User: How can a small helical binder grip a surface where acidic side chains, which are costly to strip of water, lie among exposed nonpolar groups? The target is D,D-heptose 1,7-bisphosphate phosphatase from Alphaproteobacteria, and the binder has 67 residues.

Target sequence: MVKKAGTPSVFLDRDGVIVKAHIKNNKPFAVNNIDDFEILPGVKEAIQSLKDLDFLVVVVTNQPDISKGLINANTLNKMHEILMSELAIDDIKFCPHISENNCSCRKPKPGMLLEASSEHLIDLNNSYMIGDRISDIEAGNSAGCKCIFIDYDYSETKGKKIGTSMIVRSLPQAVDLIKKL

Starting binder: QSELIRRLLEILEPYMPGAREQSDIFYEKILRNPGGYRGLSPEDKERYAAVRALFRLYYRLERLARQ

This is the structural model for those sequences.
Amino acid sequence: MVKKAGTPSVFLDRDGVIVKAHIKNNKPFAVNNIDDFEILPGVKEAIQSLKDLDFLVVVVTNQPDISKGLINANTLNKMHEILMSELAIDDIKFCPHISENNCSCRKPKPGMLLEASSEHLIDLNNSYMIGDRISDIEAGNSAGCKCIFIDYDYSETKGKKIGTSMIVRSLPQAVDLIKKL
Amino acid sequence: QSELIRRLLEILEPYMPGAREQSDIFYEKILRNPGGYRGLSPEDKERYAAVRALFRLYYRLERLARQ
């Protein structure tokens, strides 16, 4: 009996990949005011290109500011409704935890990717994780995905091994790389 | 074609405020759960999946209507 293969997915980080991150001291933070929530140039078209290639598109995002009380659930939900309205996204998974919670979902752990895979029957070995932080690449590698790193020259990455040879400067460039493979 | 998409949007529109309210409830449940989304019951996961499917359908139709 031949087991049916799942559907490949592209997993996307939110901040710095889909929407503008707030940069402070060369380190990225989520924006917490909906008026500052801005989809990056070319992202809409890049995501549509992924859908045209028959990928699922799943957002996987660490959002610890909600547990810190810096943003409430209603505002975070409204931000994610904007993404659903403007972009052809199939699902959004968020982790509300800080690292001290030692949860299973917060990147670099693969929990959000594994949960989405179970729910959507995703073929992880033919899937991608795209992110701008080392924890995104670690989560993707741990889940068995191919990984693409968006390099913004953050201080935290200096002198560090990234965990993938696929390095680009934007989501549109990551999608161009996928098309060539 | 365009007319069908507009009529479907008109049918779905009255349900969107309730769907948003349900989505807010699930965001709060995820926040309060030590396991986040993974800690939701199978029943809550199915109900939340239905809410997300409604948003995907509605906004897919809305994007098509804008073309």

Expert: It needs to cover the nonpolar groups while giving polar ones a partner. Here it uses two helices and the loop between them. All structures and binding effects in this discussion are inferred by computation, not measured.

User: What does Ser23→Asp/Arg56→Met/Glu62→Gln do?

Expert: This step is predicted to bind much worse. Arg56, on the second helix, hydrogen-bonds to the backbone of target Asp90. Methionine keeps the packing there but cannot donate that bond, a plausible cost. Asp23 retains serine's bond to target Asn77, and position 62 remains peripheral.

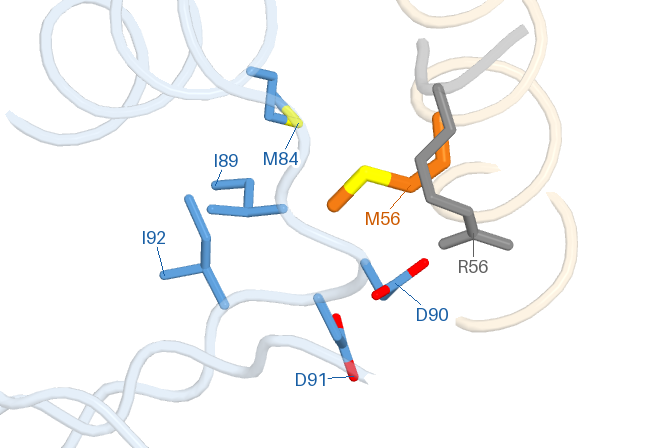
Arg56→Met near target Met84, Asp90 and Asp91, with the old side chain gray, the new one orange and target residues blue. In every panel, a dashed line is a polar contact in that particular model; some don't hold up in repeat predictions, and the text doesn't count them.

User: And Asp24→Tyr/Pro34→Ala/Tyr37→Arg/Glu62→Ser?

Expert: It is computed to be strongly unfavorable. On the first helix, Tyr24 trades hydrogen bonds with target Asn74 and Asn77 for packing. In the loop, Arg37 forms a salt bridge to target Glu115 but gives up tyrosine's bonds to Lys93 and Glu119.

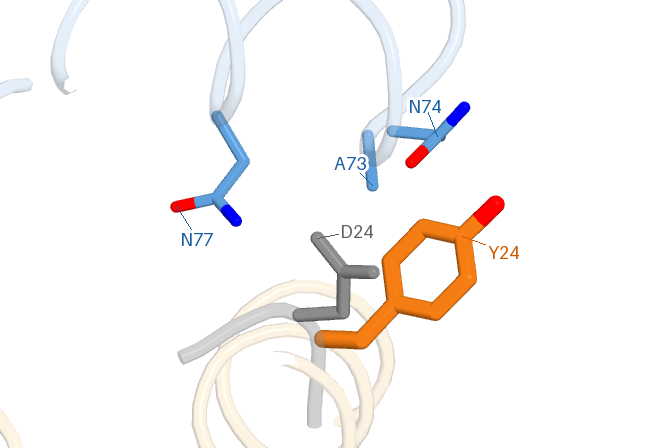
Asp24→Tyr beside target Ala73, Asn74 and Asn77.

User: What about Leu31→Phe/Glu46→Ala/Arg52→Met?

Expert: This is predicted to improve binding and becomes the parent sequence. Arg52 bridges target Asp91 and Glu119 but sits near the positive Lys93. Met52 instead packs against target Met84, so nonpolar contact and relief from repulsion may outweigh the lost bridges. Phe31 covers target Ile66 and Ser67 as leucine does, and position 46 makes no lasting contact. The credit cannot be divided.

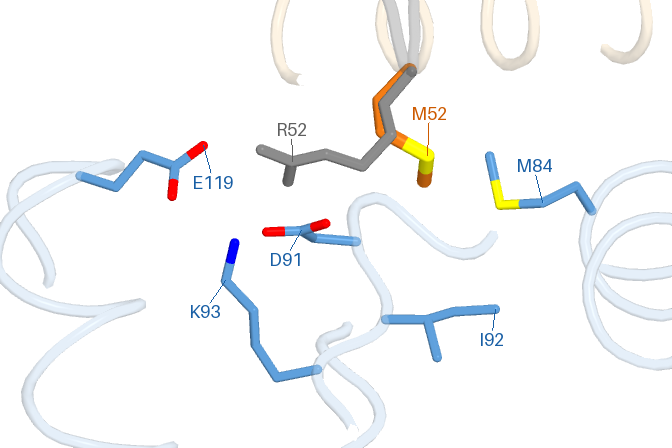
Arg52→Met among target Met84, Asp91, Lys93 and Glu119.

User: How does Phe55→Asn/Tyr59→Arg/Arg66→Asn fare?

Expert: It is predicted to bind far worse, with no reliable binding arrangement. In the parent, Phe55 and Tyr59 lie against the target helix bearing Glu81, and Tyr59 also covers Met84 and Ser85. More polar side chains may cover that surface poorly.

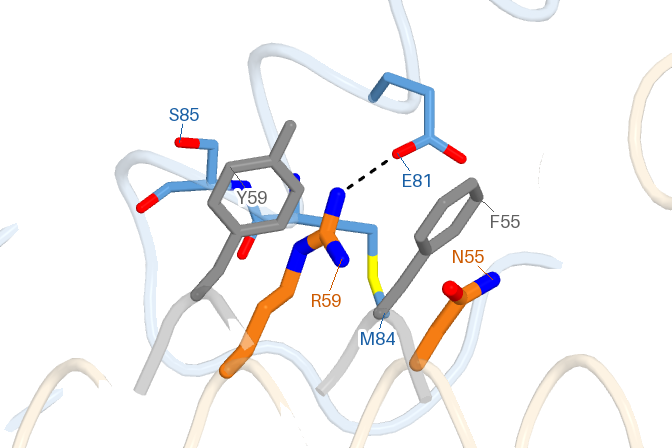
Tyr59→Arg and Phe55→Asn near target Glu81, Met84 and Ser85.

User: What about Arg20→Asn/Glu28→Lys/Pro34→Val/Tyr59→Gln?

Expert: The step is computed to be highly unfavorable, and the binder's placement is uncertain. It removes both Arg20's salt bridge and Tyr59's hydrogen bond to target Glu81, possibly leaving that carboxylate poorly partnered.

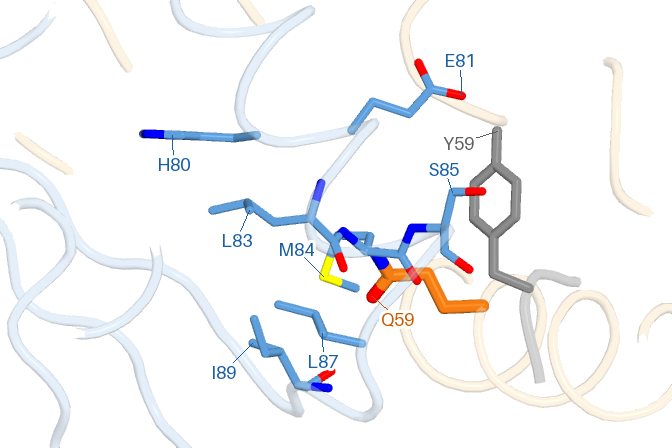
Tyr59→Gln overlaid on the parent pose, near target Glu81, Met84 and Ser85.

User: And Tyr27→His/Phe31→Tyr/Gly35→Arg/Arg38→Ile?

Expert: These are predicted to impair binding severely, leaving no trustworthy pose. The parent's Tyr27 nestles among target Leu76, Asn77, His80 and Phe94 and hydrogen-bonds to His80. The smaller histidine may fill that space less well, although the loop changes could also matter.

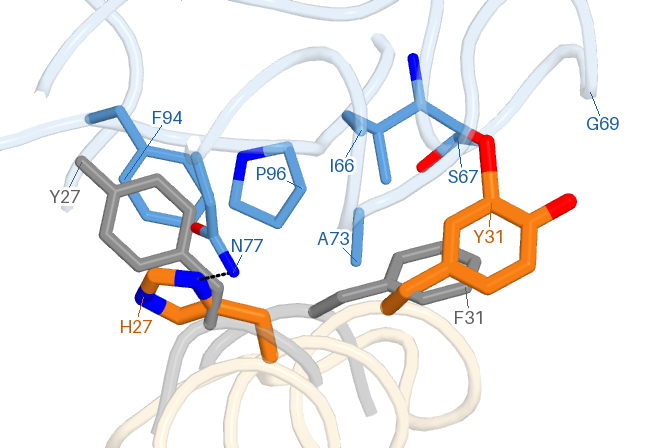
Tyr27→His and Phe31→Tyr near target Ile66, Asn77 and Phe94.

User: What follows from Arg20→Glu/Phe31→Trp/Lys45→Gln/Phe55→Lys?

Expert: The variant is predicted to bind much worse, and its position is unresolved. Judging from the parent, Glu20 would put a negative charge beside target Glu81, while Gln45 cannot keep lysine's salt bridge to target Glu115.

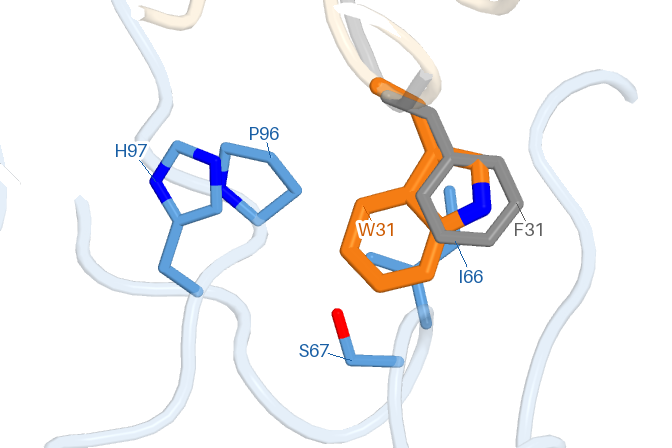
Phe31→Trp overlaid on the parent pose, near target Ile66, Ser67 and Pro96.

User: What about Glu28→Gly/Tyr37→Phe/Phe55→Ala?

Expert: That is computed to be strongly unfavorable. Phe37 still rests on target Lys93 and Glu115 but lacks the hydroxyl that bonds to Glu119. Ala55 is too short to keep the packing on target Glu81, and Gly28 may loosen the first helix.

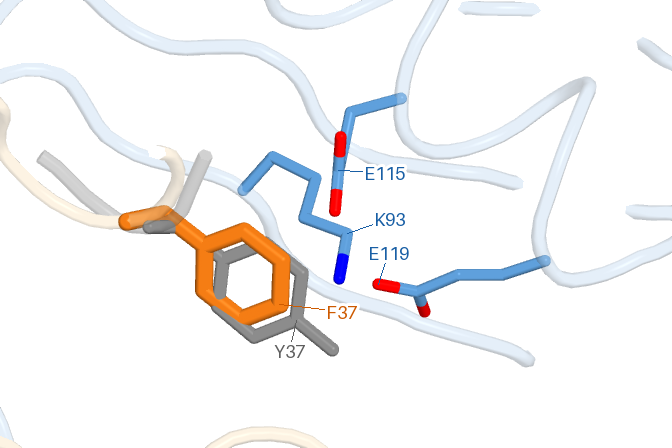
Tyr37→Phe beside target Lys93, Glu115 and Glu119.

User: And Tyr27→Phe/Glu62→Arg/Arg66→Leu?

Expert: The step is predicted to impair binding greatly. Phe27 keeps target Leu76, Asn77 and Phe94 but loses His80, suggesting that the hydroxyl matters. Tyr37 also loses its bond to target Glu119. Leu66 removes a positive charge near target Lys44, without rescuing the variant.

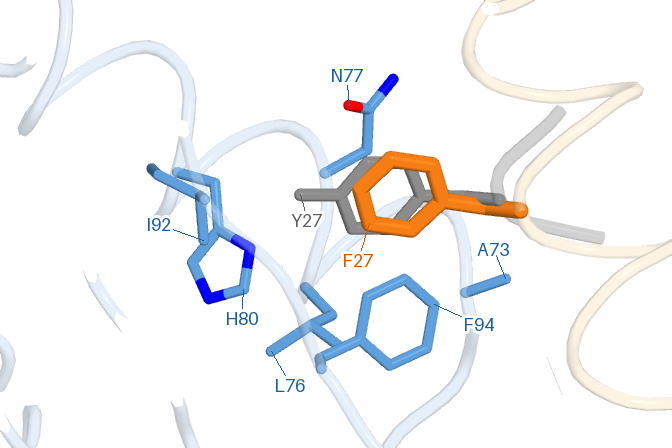
Tyr27→Phe among target Leu76, Asn77, His80 and Phe94.

User: How about Gln1→Ser/Ala49→Arg/Phe55→Ile/Ala65→Leu?

Expert: This variant is predicted to bind better and takes over as the parent sequence. On the second helix, Ala49 only grazes target Glu119, whereas the long, positive Arg49 forms a salt bridge with it. Position 55 shifts from target Glu81 to Met84, a natural partner for isoleucine. Arg38 also gains a bridge to target Glu115. Positions 1 and 65 stay off the interface, and no substitution's share is isolated.

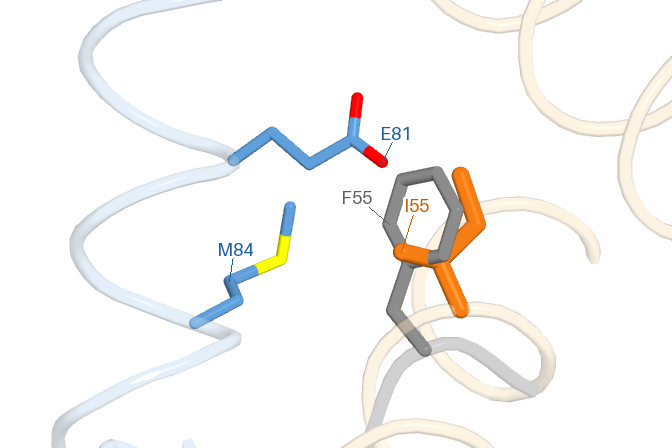
Phe55→Ile beside target Glu81 and Met84.

User: What does Arg20→Gln/Asp24→Arg/Tyr27→Phe do?

Expert: It is predicted to bind worse. Gln20 reduces the salt bridge with target Glu81 to a neutral hydrogen bond, Arg24 drops the bonds to target Asn74 and Asn77, and Phe27 touches His80 without bonding to it. Added packing around target Ala73 apparently does not compensate.

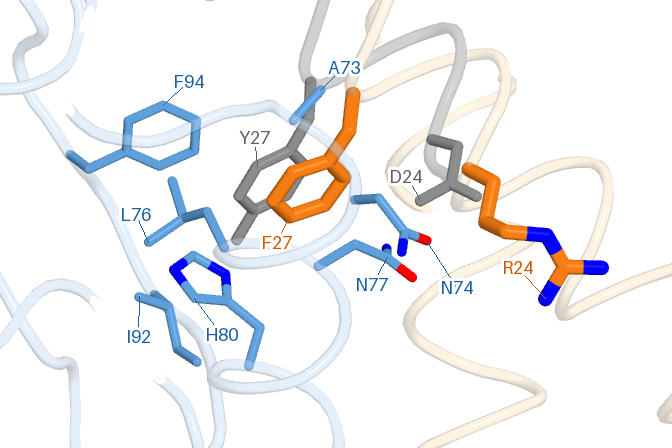
Tyr27→Phe and Asp24→Arg near target Asn74, Asn77 and His80.

User: And Phe31→Tyr/Asn33→Leu/Tyr37→Leu/Lys45→Val?

Expert: Together they are computed to be very unfavorable. Tyr31 adds a hydrogen bond to the backbone of target Ile66, but Leu37 loses target Lys93 and Glu119, and Val45 cannot bridge to Glu115. Nonpolar side chains probably serve this charged patch poorly.

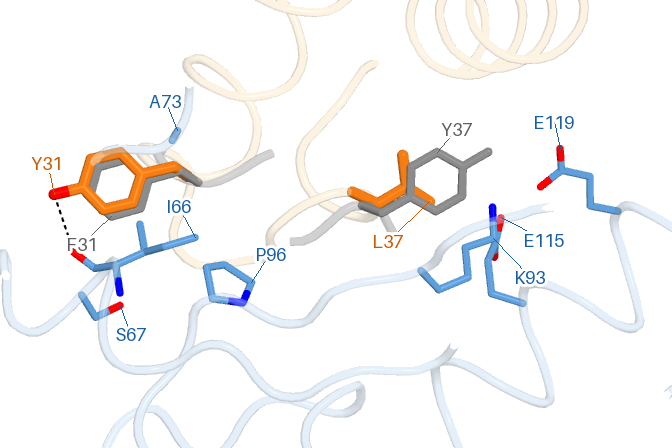
Phe31→Tyr and Tyr37→Leu near target Ile66, Lys93, Glu115 and Glu119.

User: What about Arg20→His/Asn33→Tyr/Ile55→Met/Arg63→Tyr?

Expert: These are predicted to impair binding sharply. Arg63 donates hydrogen bonds to the backbone of target Met84 and Leu87, where a helix ends and carbonyls tend to be exposed; Tyr63 makes neither. His20 bonds to target Glu81 without the salt bridge, and Met55 moves off Met84.

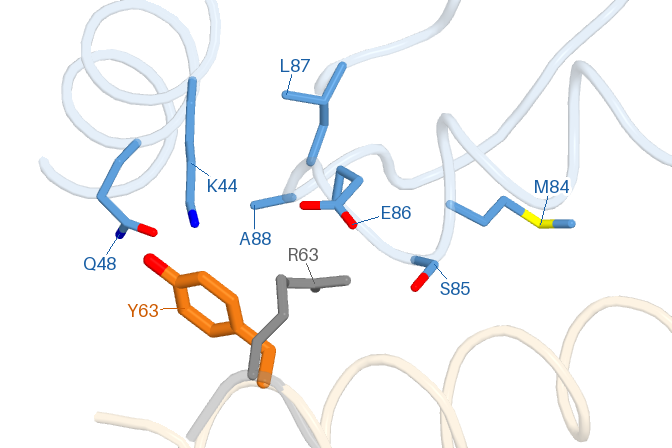
Arg63→Tyr near target Lys44, Gln48, Met84 and Leu87.

User: How does Arg20→Tyr/Arg38→Ile/Arg66→Leu fare?

Expert: It is predicted to bind far worse, with no dependable model of the complex. The parent's bridges from Arg20 to target Glu81 and from Arg38 to target Glu115 become impossible, and the binder loses positive charge against an acidic surface.

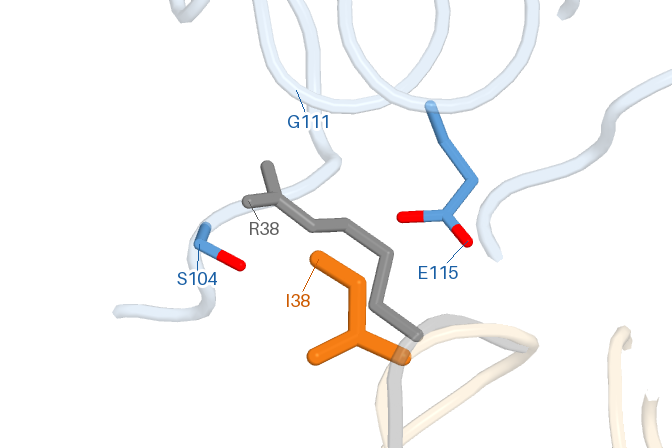
Arg38→Ile overlaid on the parent pose, near target Ser104, Gly111 and Glu115.

User: And Arg20→Phe/Tyr27→Glu/Phe31→Trp/Arg56→Asn?

Expert: The step is computed to be heavily unfavorable, and where the binder sits is unclear. Glu27 would bring charge against target Leu76 and Phe94, Phe20 cannot pair with Glu81, and Asn56 may fall short of Asp90.

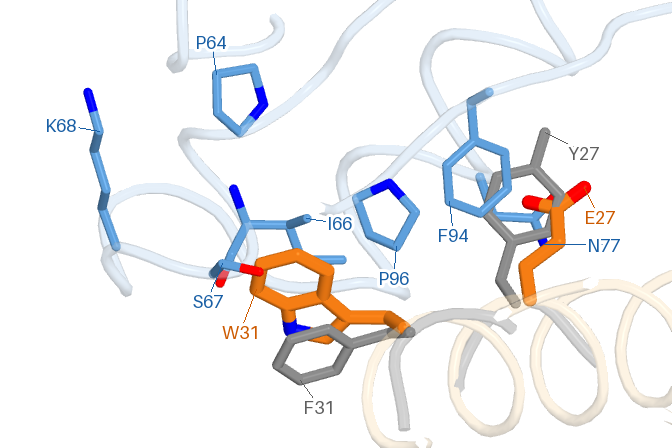
Tyr27→Glu and Phe31→Trp overlaid on the parent pose, near target Ile66, Asn77 and Phe94.

User: What about Phe31→Leu/Arg38→Gly/Arg47→Glu/Tyr59→His?

Expert: Binding is predicted to be about the same, so the parent sequence stays. His59 reproduces tyrosine's hydrogen bond to target Glu81 and its packing on Met84 and Ser85, while Leu31 still covers target Ile66. Gly38 gives up arginine's contacts with target Gly111 and Glu115, so these seem dispensable, at least in this combination.

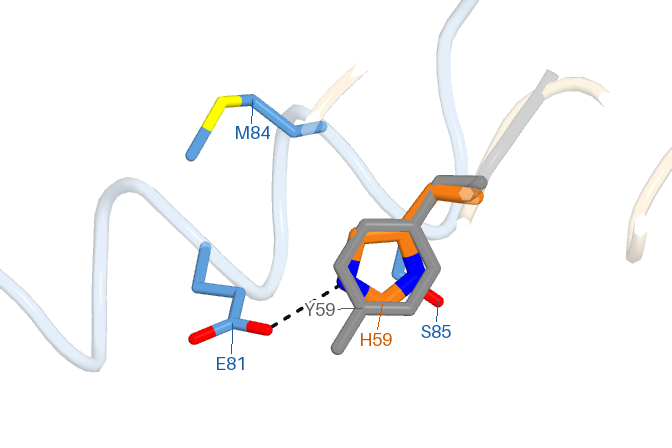
Tyr59→His beside target Glu81, Met84 and Ser85.

User: And Asp24→His/Gly36→Thr/Tyr37→Asn/Arg38→Tyr?

Expert: This is predicted to bind much worse. His24 loses the hydrogen bonds to target Asn74 and Asn77, Asn37 leaves the interface, and Tyr38 moves to target Phe94. Since Arg38 can be spared in another combination, positions 24 and 37 or an altered loop shape are likelier causes.

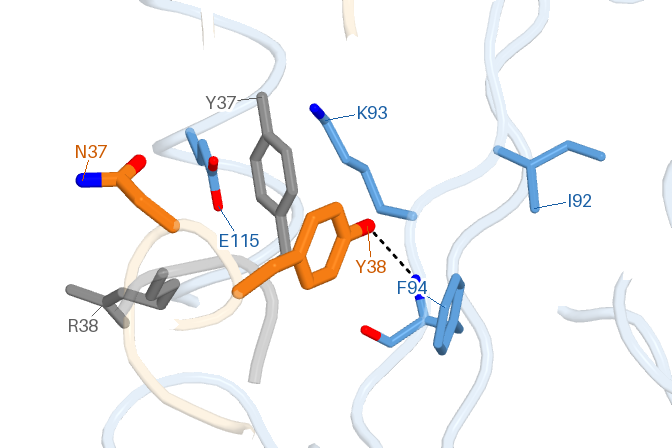
Arg38→Tyr and Tyr37→Asn near target Lys93, Phe94 and Glu115, with the old binder overlaid on the new pose.

User: Which design comes out best overall?

Expert: The one carrying Gln1→Ser/Leu31→Phe/Glu46→Ala/Ala49→Arg/Arg52→Met/Phe55→Ile/Ala65→Leu is predicted to bind better than the start, with a confidently modelled interface.

Final binder: SSELIRRLLEILEPYMPGAREQSDIFYEKIFRNPGGYRGLSPEDKARYRAVMALIRLYYRLERLLRQ

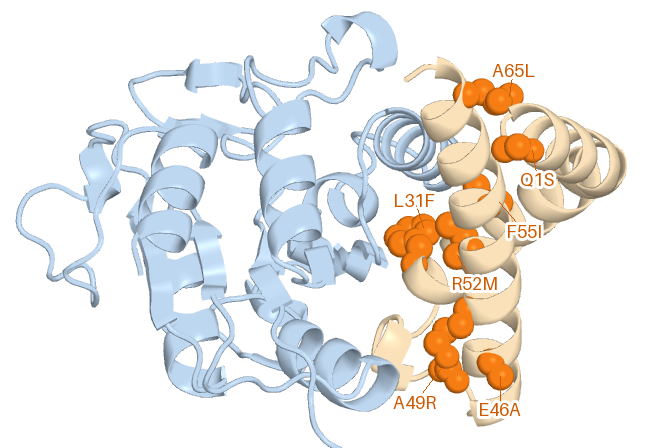
The final complex, with the target pale blue, the binder pale orange and side chains that differ from the start as orange spheres.

User: What does this target want from a binder?

Expert: Because substitutions come in groups, each preference is an inference. On the first helix, the predictions favor Arg20 paired with target Glu81, Asp24 bonding to target Asn74 and Asn77, Tyr27 reaching target His80 and Phe94, and phenylalanine or leucine at 31 against target Ile66.

In the loop and second helix, they favor Tyr37, Lys45 and Arg49 around target Glu115 and Glu119, and nonpolar Met52 and Ile55 on target Met84. Position 59 suits a ring that can hydrogen-bond to target Glu81, either tyrosine or histidine, while Arg56 and Arg63 supply donors to the target backbone.

They argue against removing the hydroxyl from Tyr27 or Tyr37, neutralizing or reversing the charge of Arg20, replacing Asp24 with a bulky residue, and putting a tiny or polar side chain at 55.